# A nanobody against a Peptacetobacter hiranonis helix-turn-helix protein

The target is a DNA-binding helix-turn-helix protein from Peptacetobacter hiranonis, or possibly one domain of it. Its site is a mostly helical surface with a few adjoining loop residues.

Target sequence: MEVQILKNEKLKRLRLRNGFTQESLANKANMKPSTYVKKENGITKFTVEEAFIISQILGCRIEDIFLNTKQPNGYKKEGN

Starting nanobody: QVQLVESGGGLVQAGGSLRLSCAASGRSFSDYSFGWFRQAPGKERDIVAAIMRTRDSIYYADSVKGRFTISRDNAKNTVYLQMNSLKPEDTAVYYCNAIDPGGRNSPIKMSWGQGTQVTVSS

Predicted complex (target, then binder):
């Protein structure tokens, strides 16, 4: 059985609407692309400061950057 | 580049109020988003409130919701933090922060003020 991490699909849609790849948004935000990819994929959490920066780049609310869905996809792991 | 100068800090009794000001200099004040951060002794700097370059989006940390109000005055190039019902745990150095979005392909730049001390006595 595979444990699924909830991906931040809202952030992905906001990023794409603004014309960013994950690499170009990471670079714009002064983050390593690998770090950004993990955070968008829900593997690690954004800090509040990172969320502030990304929300200003994307023109959205800080709350829109946080993963706010607690929806398990088949097995036990609940995200942070 | 924007330069930021905070003022309005001081010593106040618990339950009291202070208004912090962050005077910004430089072009395009209305294009910047601003935040207030604070750093208590022995703790990391943390965000308190933020106001987007559009006025439609304001953020407050849970610990200050209902007590603090962030606002901006584009005519005076100034951001404010009205702090009411102050508690001893609000004691910290308060920093103003601005985000300059820069060009689309350039990294953003964050500018920080030097900070203003707020001390809330019980």
């Amino acid at each position: 059985m595979e444990v699924q991490i909830l991906k931040n699909e809202k952030l992905k849609r906001l990023r794409l609407r603004n014309g960013f790849t994950q690499e170009s948004l990471a670079n714009k935000a002064n983050m390593k692309p690998s770090t950004y990819v993990k955070k968008e994929n829900g593997i690690t959490k954004f800090t509040v400061e990172e969320a502030f920066i990304i929300s200003q780049i994307l023109g959205c609310r800080i709350e829109d950057i946080f993963l706010n869905t607690k929806q398990p996809n088949g097995y036990k792991k609940e995200g942070n | 580049q924007v330069q930021l100068v905070e003022s309005g800090g001081g010593l106040v009794q618990a339950g009291g109020s202070l208004r912090l000001s962050c005077a910004a200099s430089g072009r395009s004040f209305s294009d910047y988003s601003f935040g207030w951060f604070r750093q208590a002794p022995g703790k990391e700097r943390d965000i308190v409130a933020a106001i987007m370059r559009t006025r439609d989006s304001i953020y407050y940390a849970d610990s200050v919701k209902g007590r603090f109000t962030i606002s901006r005055d584009n005519a005076k190039n100034t951001v404010y933090l009205q702090m009411n019902s102050l508690k001893p745990e609000d004691t910290a150095v308060y920093y103003c922060n601005a985000i300059d979005p820069g060009g689309r392909n350039s990294p953003i730049k964050m500018s920080w003020g030097q900070g203003t001390q707020v001390t809330v006595s019980s």

Nothing here is measured: every structure, and every change in binding, comes from computational prediction. Numbering is sequential along each chain and follows no antibody scheme. Mutations are always in the binder, and each mutant is built on the incumbent, the best design so far.

## CDR3 and the target helices

The first mutant combines I99→D and I108→L in CDR3. Binder I99 rests on target F52, I53 and Q56, while I108 lies against target I53 and I57 and hydrogen-bonds through its backbone to target K28 and N30. The pair is flagged as probably far looser than the starting design. No reliable pose emerges. A carboxylate on this hydrophobic patch is a likely cost, though the mutations are not tested separately.

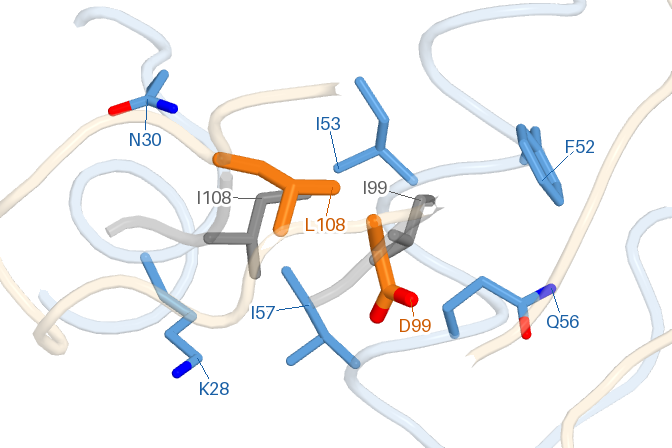
I99→D and I108→L laid onto the earlier pose near target F52, I53 and I57, with old side chains gray, new ones orange and target residues blue. Each close-up shows one of several predicted models, with close polar atoms joined by dashes; the discussion ignores those that don't recur across predictions.

Next come G103→D and R104→F. Binder G103 makes a backbone hydrogen bond to target K28; R104 bonds to the backbone of target N18 and G19 and leans on target F20. This mutant is predicted to perform on par with the incumbent. D103 keeps the backbone bond and F104 still meets target F20, so the arginine's hydrogen bonds appear dispensable in this pairing.

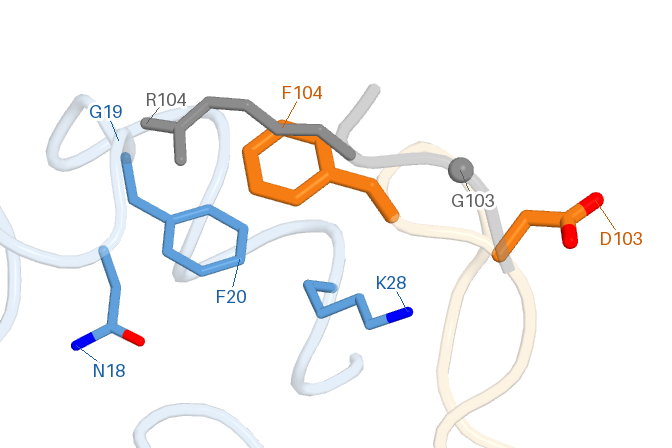
G103→D and R104→F beside target N18, G19, F20 and K28.

## The CDR2 edge

R53→Q and Y59→L alter a binder arginine that grazes target Q56 and a tyrosine that rests on target I62. Should the binder carry both, its affinity is expected to fall. The pose is too uncertain to read, but leucine may cover target I62 less well than a broad aromatic ring.

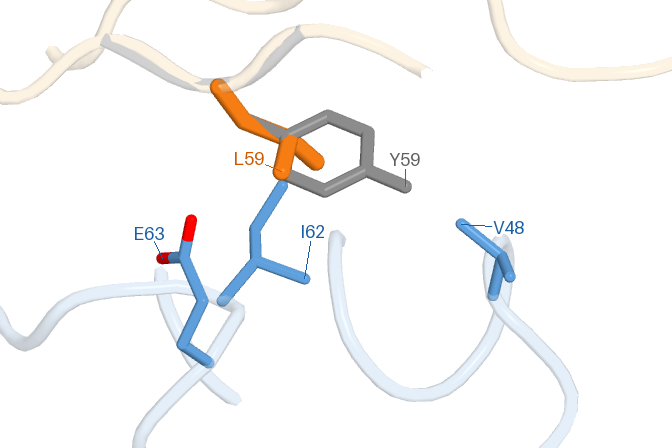
Y59→L laid onto the earlier pose near target V48, I62 and E63.

Another mutant carries M52→T, S57→D and S106→Q. Binder M52 brushes target S55, Q56 and C60, binder S57 brushes target R61, and the S106 backbone bonds to target K28. The predicted effect on binding is unfavorable. With no trustworthy pose, the cause stays open.

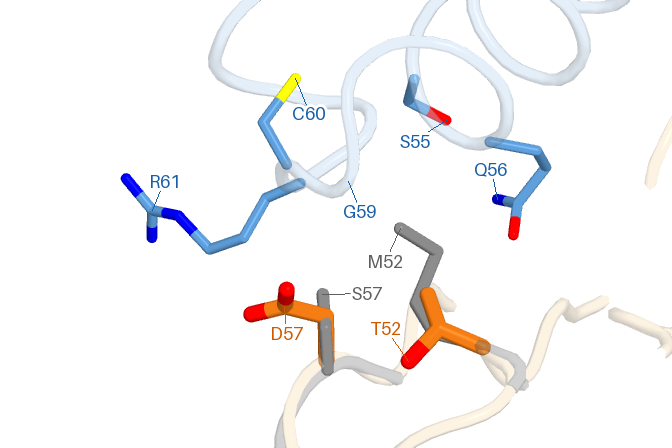
M52→T and S57→D laid onto the earlier pose near target S55, Q56, C60 and R61.

## CDR3 around target K28

F34→N, P101→W and I108→L arrive together. Binder F34, in CDR1, only skims target F52; the P101 backbone bonds to target K28, and I108 sits on target I53 and I57. The set is flagged as probably tighter and becomes the incumbent.

W101 gives up its backbone bond but covers target Q56 and I57. L108 keeps the backbone pairing with target K28 and now also presses against that residue, while losing target N30. Binder R104 takes over from G103 in bonding to target K28 and leaves target G19 and F20, and framework W112 reaches target E49. Added nonpolar contact may explain the gain. Leucine is evidently acceptable at 108, which points to D99 as the first mutant's problem.

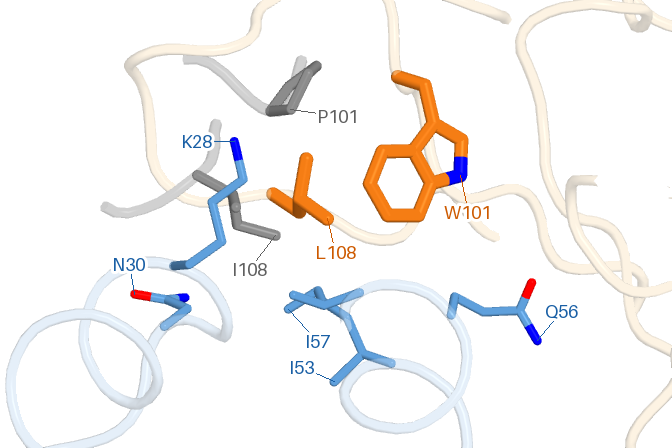
P101→W and I108→L beside target K28, I53, Q56 and I57.

W101→V and L108→V shrink both new side chains, the first lying on target Q56 and I57, the second on target K28, I53 and I57. This mutant is predicted to outperform the incumbent, and replaces it.

V101 restores the backbone bond to target K28 and still touches target Q56. V108 retains the leucine's contacts and recovers the bond to target N30. Binder G103 bonds to target K28 again in place of R104, which now engages target N18 and F20. Compact side chains plausibly let the loop combine nonpolar contact with fuller backbone bonding.

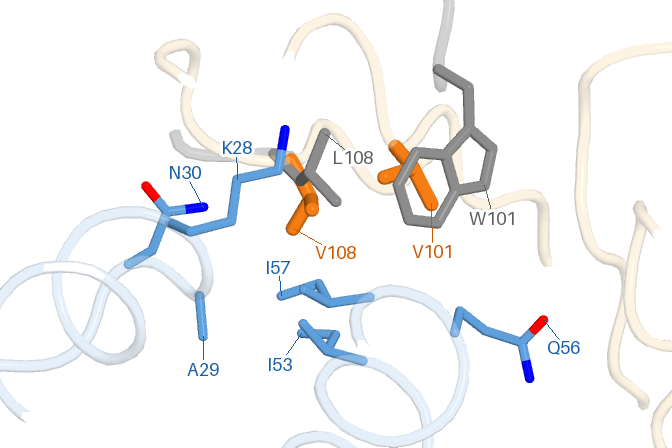
W101→V and L108→V beside target K28, N30, I53, Q56 and I57.

## The hydrophobic face and its rim

Y59→W, N97→Y and G103→Y each add bulk. Binder Y59 lies on target I62 and E63, N97 on target F52, and the G103 backbone bonds to target K28. With all three, affinity is expected to drop. The new residues keep those contacts, but framework F37 loses target V48 and F52, and binder M110 loses target I53. The larger rings may prop the surfaces apart.

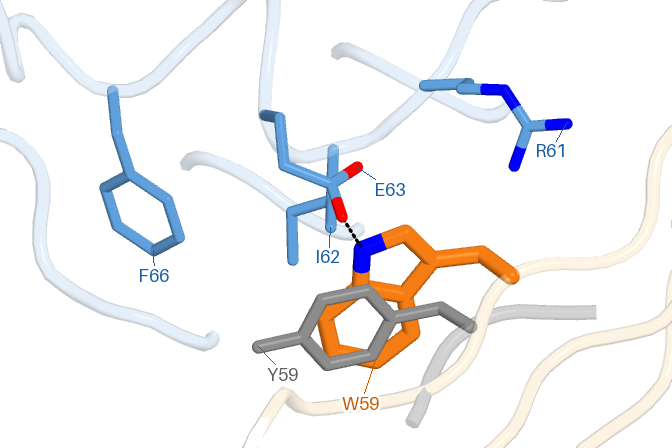
Y59→W beside target R61, I62, E63 and F66.

S33→A removes a CDR1 hydroxyl from a residue that touches and hydrogen-bonds to target Q56, while S106→T adds a methyl group where the backbone bonds to target K28. The computed effect is neutral, and the incumbent stays. A33 contacts target F52 and Q56, T106 keeps its bond, and binder F37 gains target E49. Nonpolar contact may offset the lost hydrogen bond.

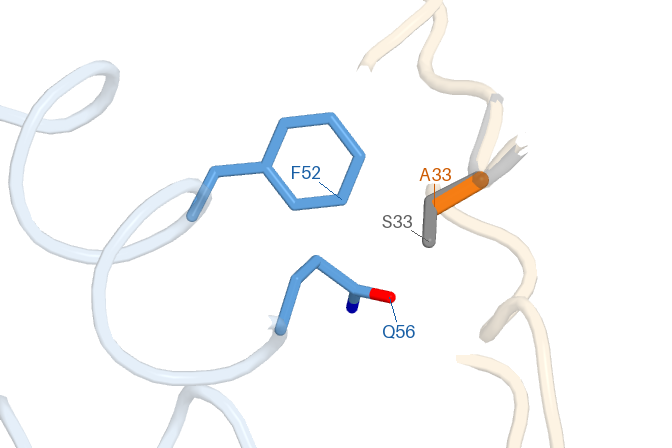
S33→A beside target F52 and Q56, with the old binder laid onto the new pose.

N34→F restores the starting residue at a position that skims target F52, and M110→S shortens a side chain resting on target I53. The pair is flagged as probably tighter and is carried forward. F34 remains marginal to the interface, S110 has no lasting target contact, and binder F37 gains target E49. These contacts hardly explain the gain; phenylalanine may support the nanobody's core, or serine may relieve crowding.

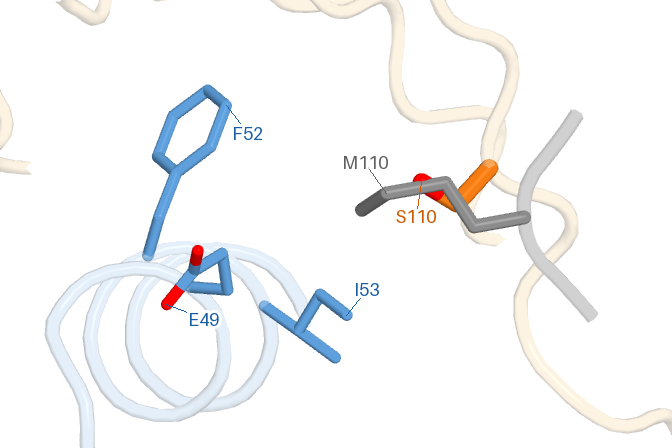
M110→S beside target E49, F52 and I53.

P107→Q and V108→D change neighbors in CDR3. Binder P107 grazes target N27, K28 and N30, and V108 joins backbone bonding to contact with target K28, I53 and I57. This mutant is predicted to perform far worse than the incumbent. No dependable pose is found. Aspartate is probably costly to bury against two isoleucines, and losing proline may also loosen the loop.

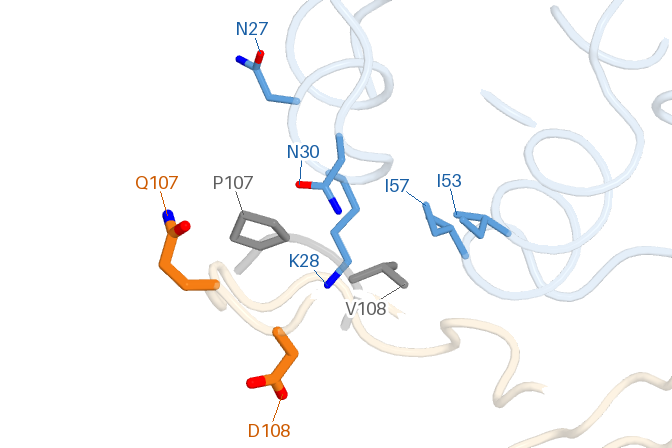
P107→Q and V108→D laid onto the earlier pose near target K28, N30, I53 and I57.

## CDR2 and the CDR3 backbone

S57→R changes a binder residue with no stable contact in the incumbent, and comes with S106→T at the backbone bond to target K28. Affinity is expected to hold steady. R57 only brushes target G59 and T106 preserves the bond, so the interface changes little.

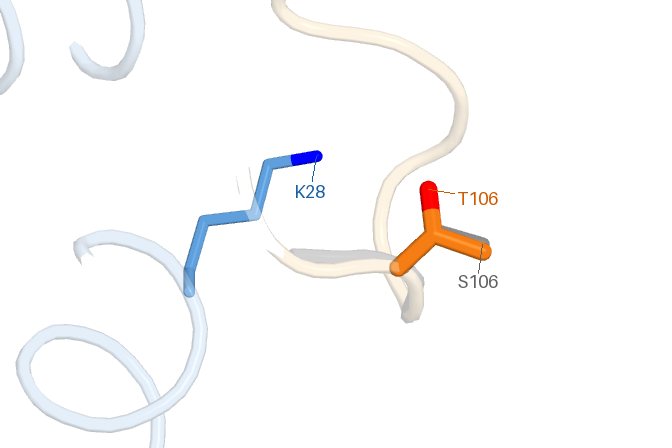
S106→T beside target K28.

A50→P replaces a binder alanine lying on target F52, and S106→D puts a charge where the backbone meets target K28. The predicted effect is unfavorable. Both contacts survive, and binder M52 adds one with target G59, so the contacts leave the loss unexplained. Proline might strain the strand leading into CDR2.

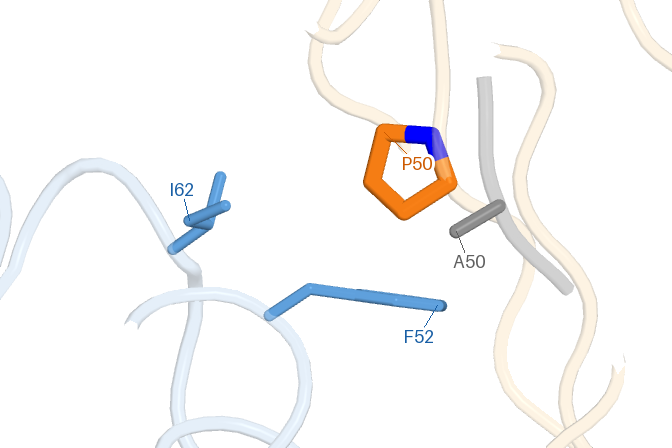
A50→P beside target F52 and I62.

T54→N alters a binder residue that stays clear of the target, while G103→P stiffens the backbone that bonds to target K28. The pair is flagged as probably indistinguishable from the incumbent. N54 also stays clear, and P103 keeps the bond. Proline has no amide hydrogen, so the carbonyl presumably does the work.

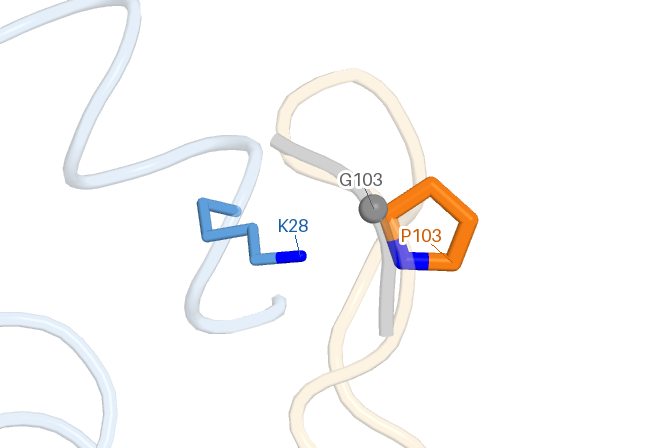
G103→P, from the mutant with T54→N, beside target K28.

G103→P is then paired with R55→G, at another binder position without a lasting contact. Predicted performance matches the incumbent's, and neither mutation is kept. P103 again bonds to target K28, joined by the backbone of binder G102, while G55 remains unengaged. The extra bond seems to add little.

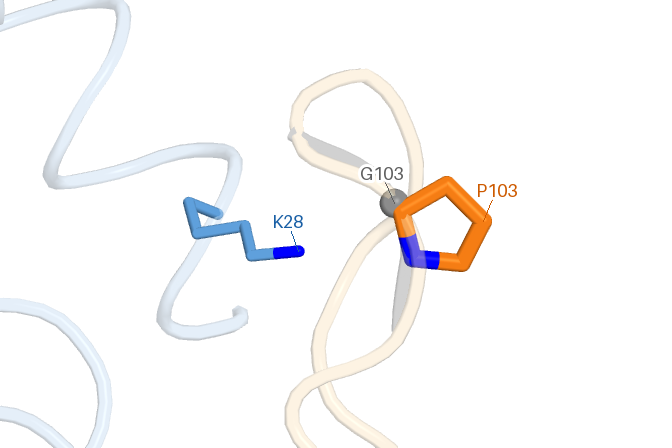
G103→P, from the mutant with R55→G, beside target K28.

## Around target F52 and Q56

I99→V trims the side chain resting on target F52, I53 and Q56, alongside S106→T at the bond to target K28. Affinity is expected to stay level. V99 loses target I53 but retains the other two, and T106 keeps its bond. A slightly smaller hydrophobic residue apparently suffices.

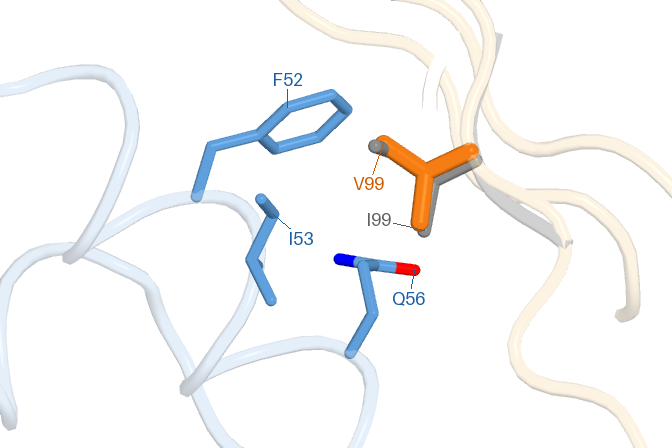
I99→V beside target F52, I53 and Q56.

S33→M, M52→T and S106→K change three CDRs at once. Binder S33 touches target F52 and both touches and hydrogen-bonds to target Q56; binder M52 also rests on that glutamine, and the S106 backbone bonds to target K28. The computed effect is strongly unfavorable.

M33 touches only target Q56, without the hydrogen bond. T52 scarcely reaches that residue and binder I99 loses it, while K106 keeps its backbone bond. Since alanine is tolerated at 33, disrupted packing around target Q56 is a likelier cause than the missing hydroxyl alone. K106 may also be repelled by target K28.

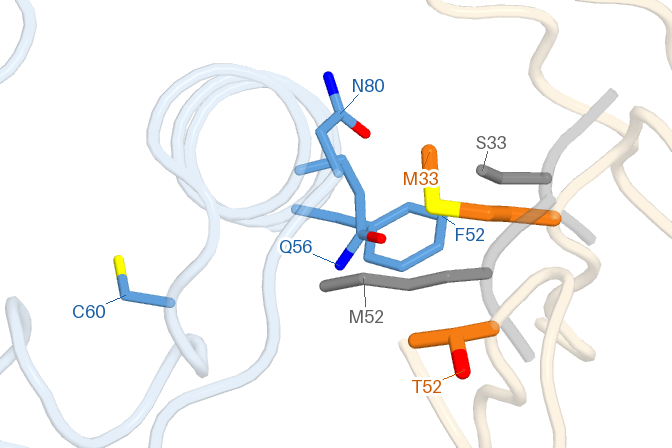
S33→M and M52→T beside target F52, Q56 and C60.

## The whole interface

The best design carries P101→V, I108→V and M110→S. It is predicted to bind far better than the starting nanobody, with moderate confidence in the modelled interface.

Final nanobody: QVQLVESGGGLVQAGGSLRLSCAASGRSFSDYSFGWFRQAPGKERDIVAAIMRTRDSIYYADSVKGRFTISRDNAKNTVYLQMNSLKPEDTAVYYCNAIDVGGRNSPVKSSWGQGTQVTVSS

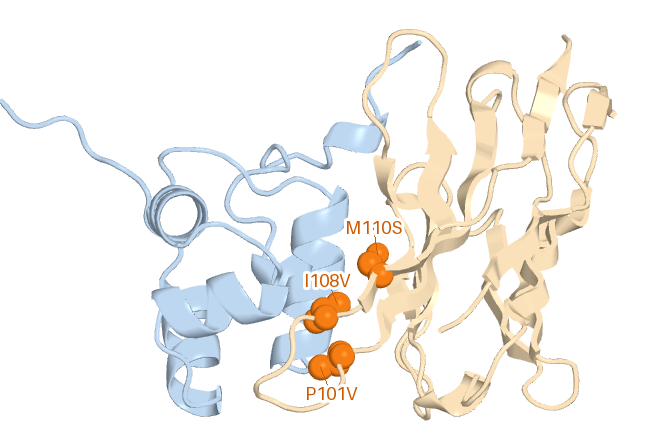
The final complex, with the target pale blue, the binder pale orange and side chains that differ from the start as orange spheres.

The predictions favor a close nonpolar fit over target V48, F52, I53 and I57, supplied by binder F37, I47, A50, isoleucine or valine at 99, and valine at 108. Around target Q56 they favor serine or alanine at binder 33, methionine at 52 and valine at 101. Binder Y59 covers target I62 and E63, while framework R45 forms a salt bridge with target E49 and W112 rests against it.

Target K28 is held by the CDR3 backbone at 101, 103, 106 and 108, with the last also bonding to target N30. Glycine, proline or aspartate is tolerated at binder 103, and serine or threonine at 106. Binder positions 54, 55 and 57 look permissive, and 110 needs no target contact.

The predictions argue most strongly against mutants with aspartate at binder 99 or 108, or with methionine at 33 alongside threonine at 52 and lysine at 106. Proline at 50 and several added aromatic rings at once also look unfavorable. Each warning rests on combined mutations, so the blame on any single residue remains an inference.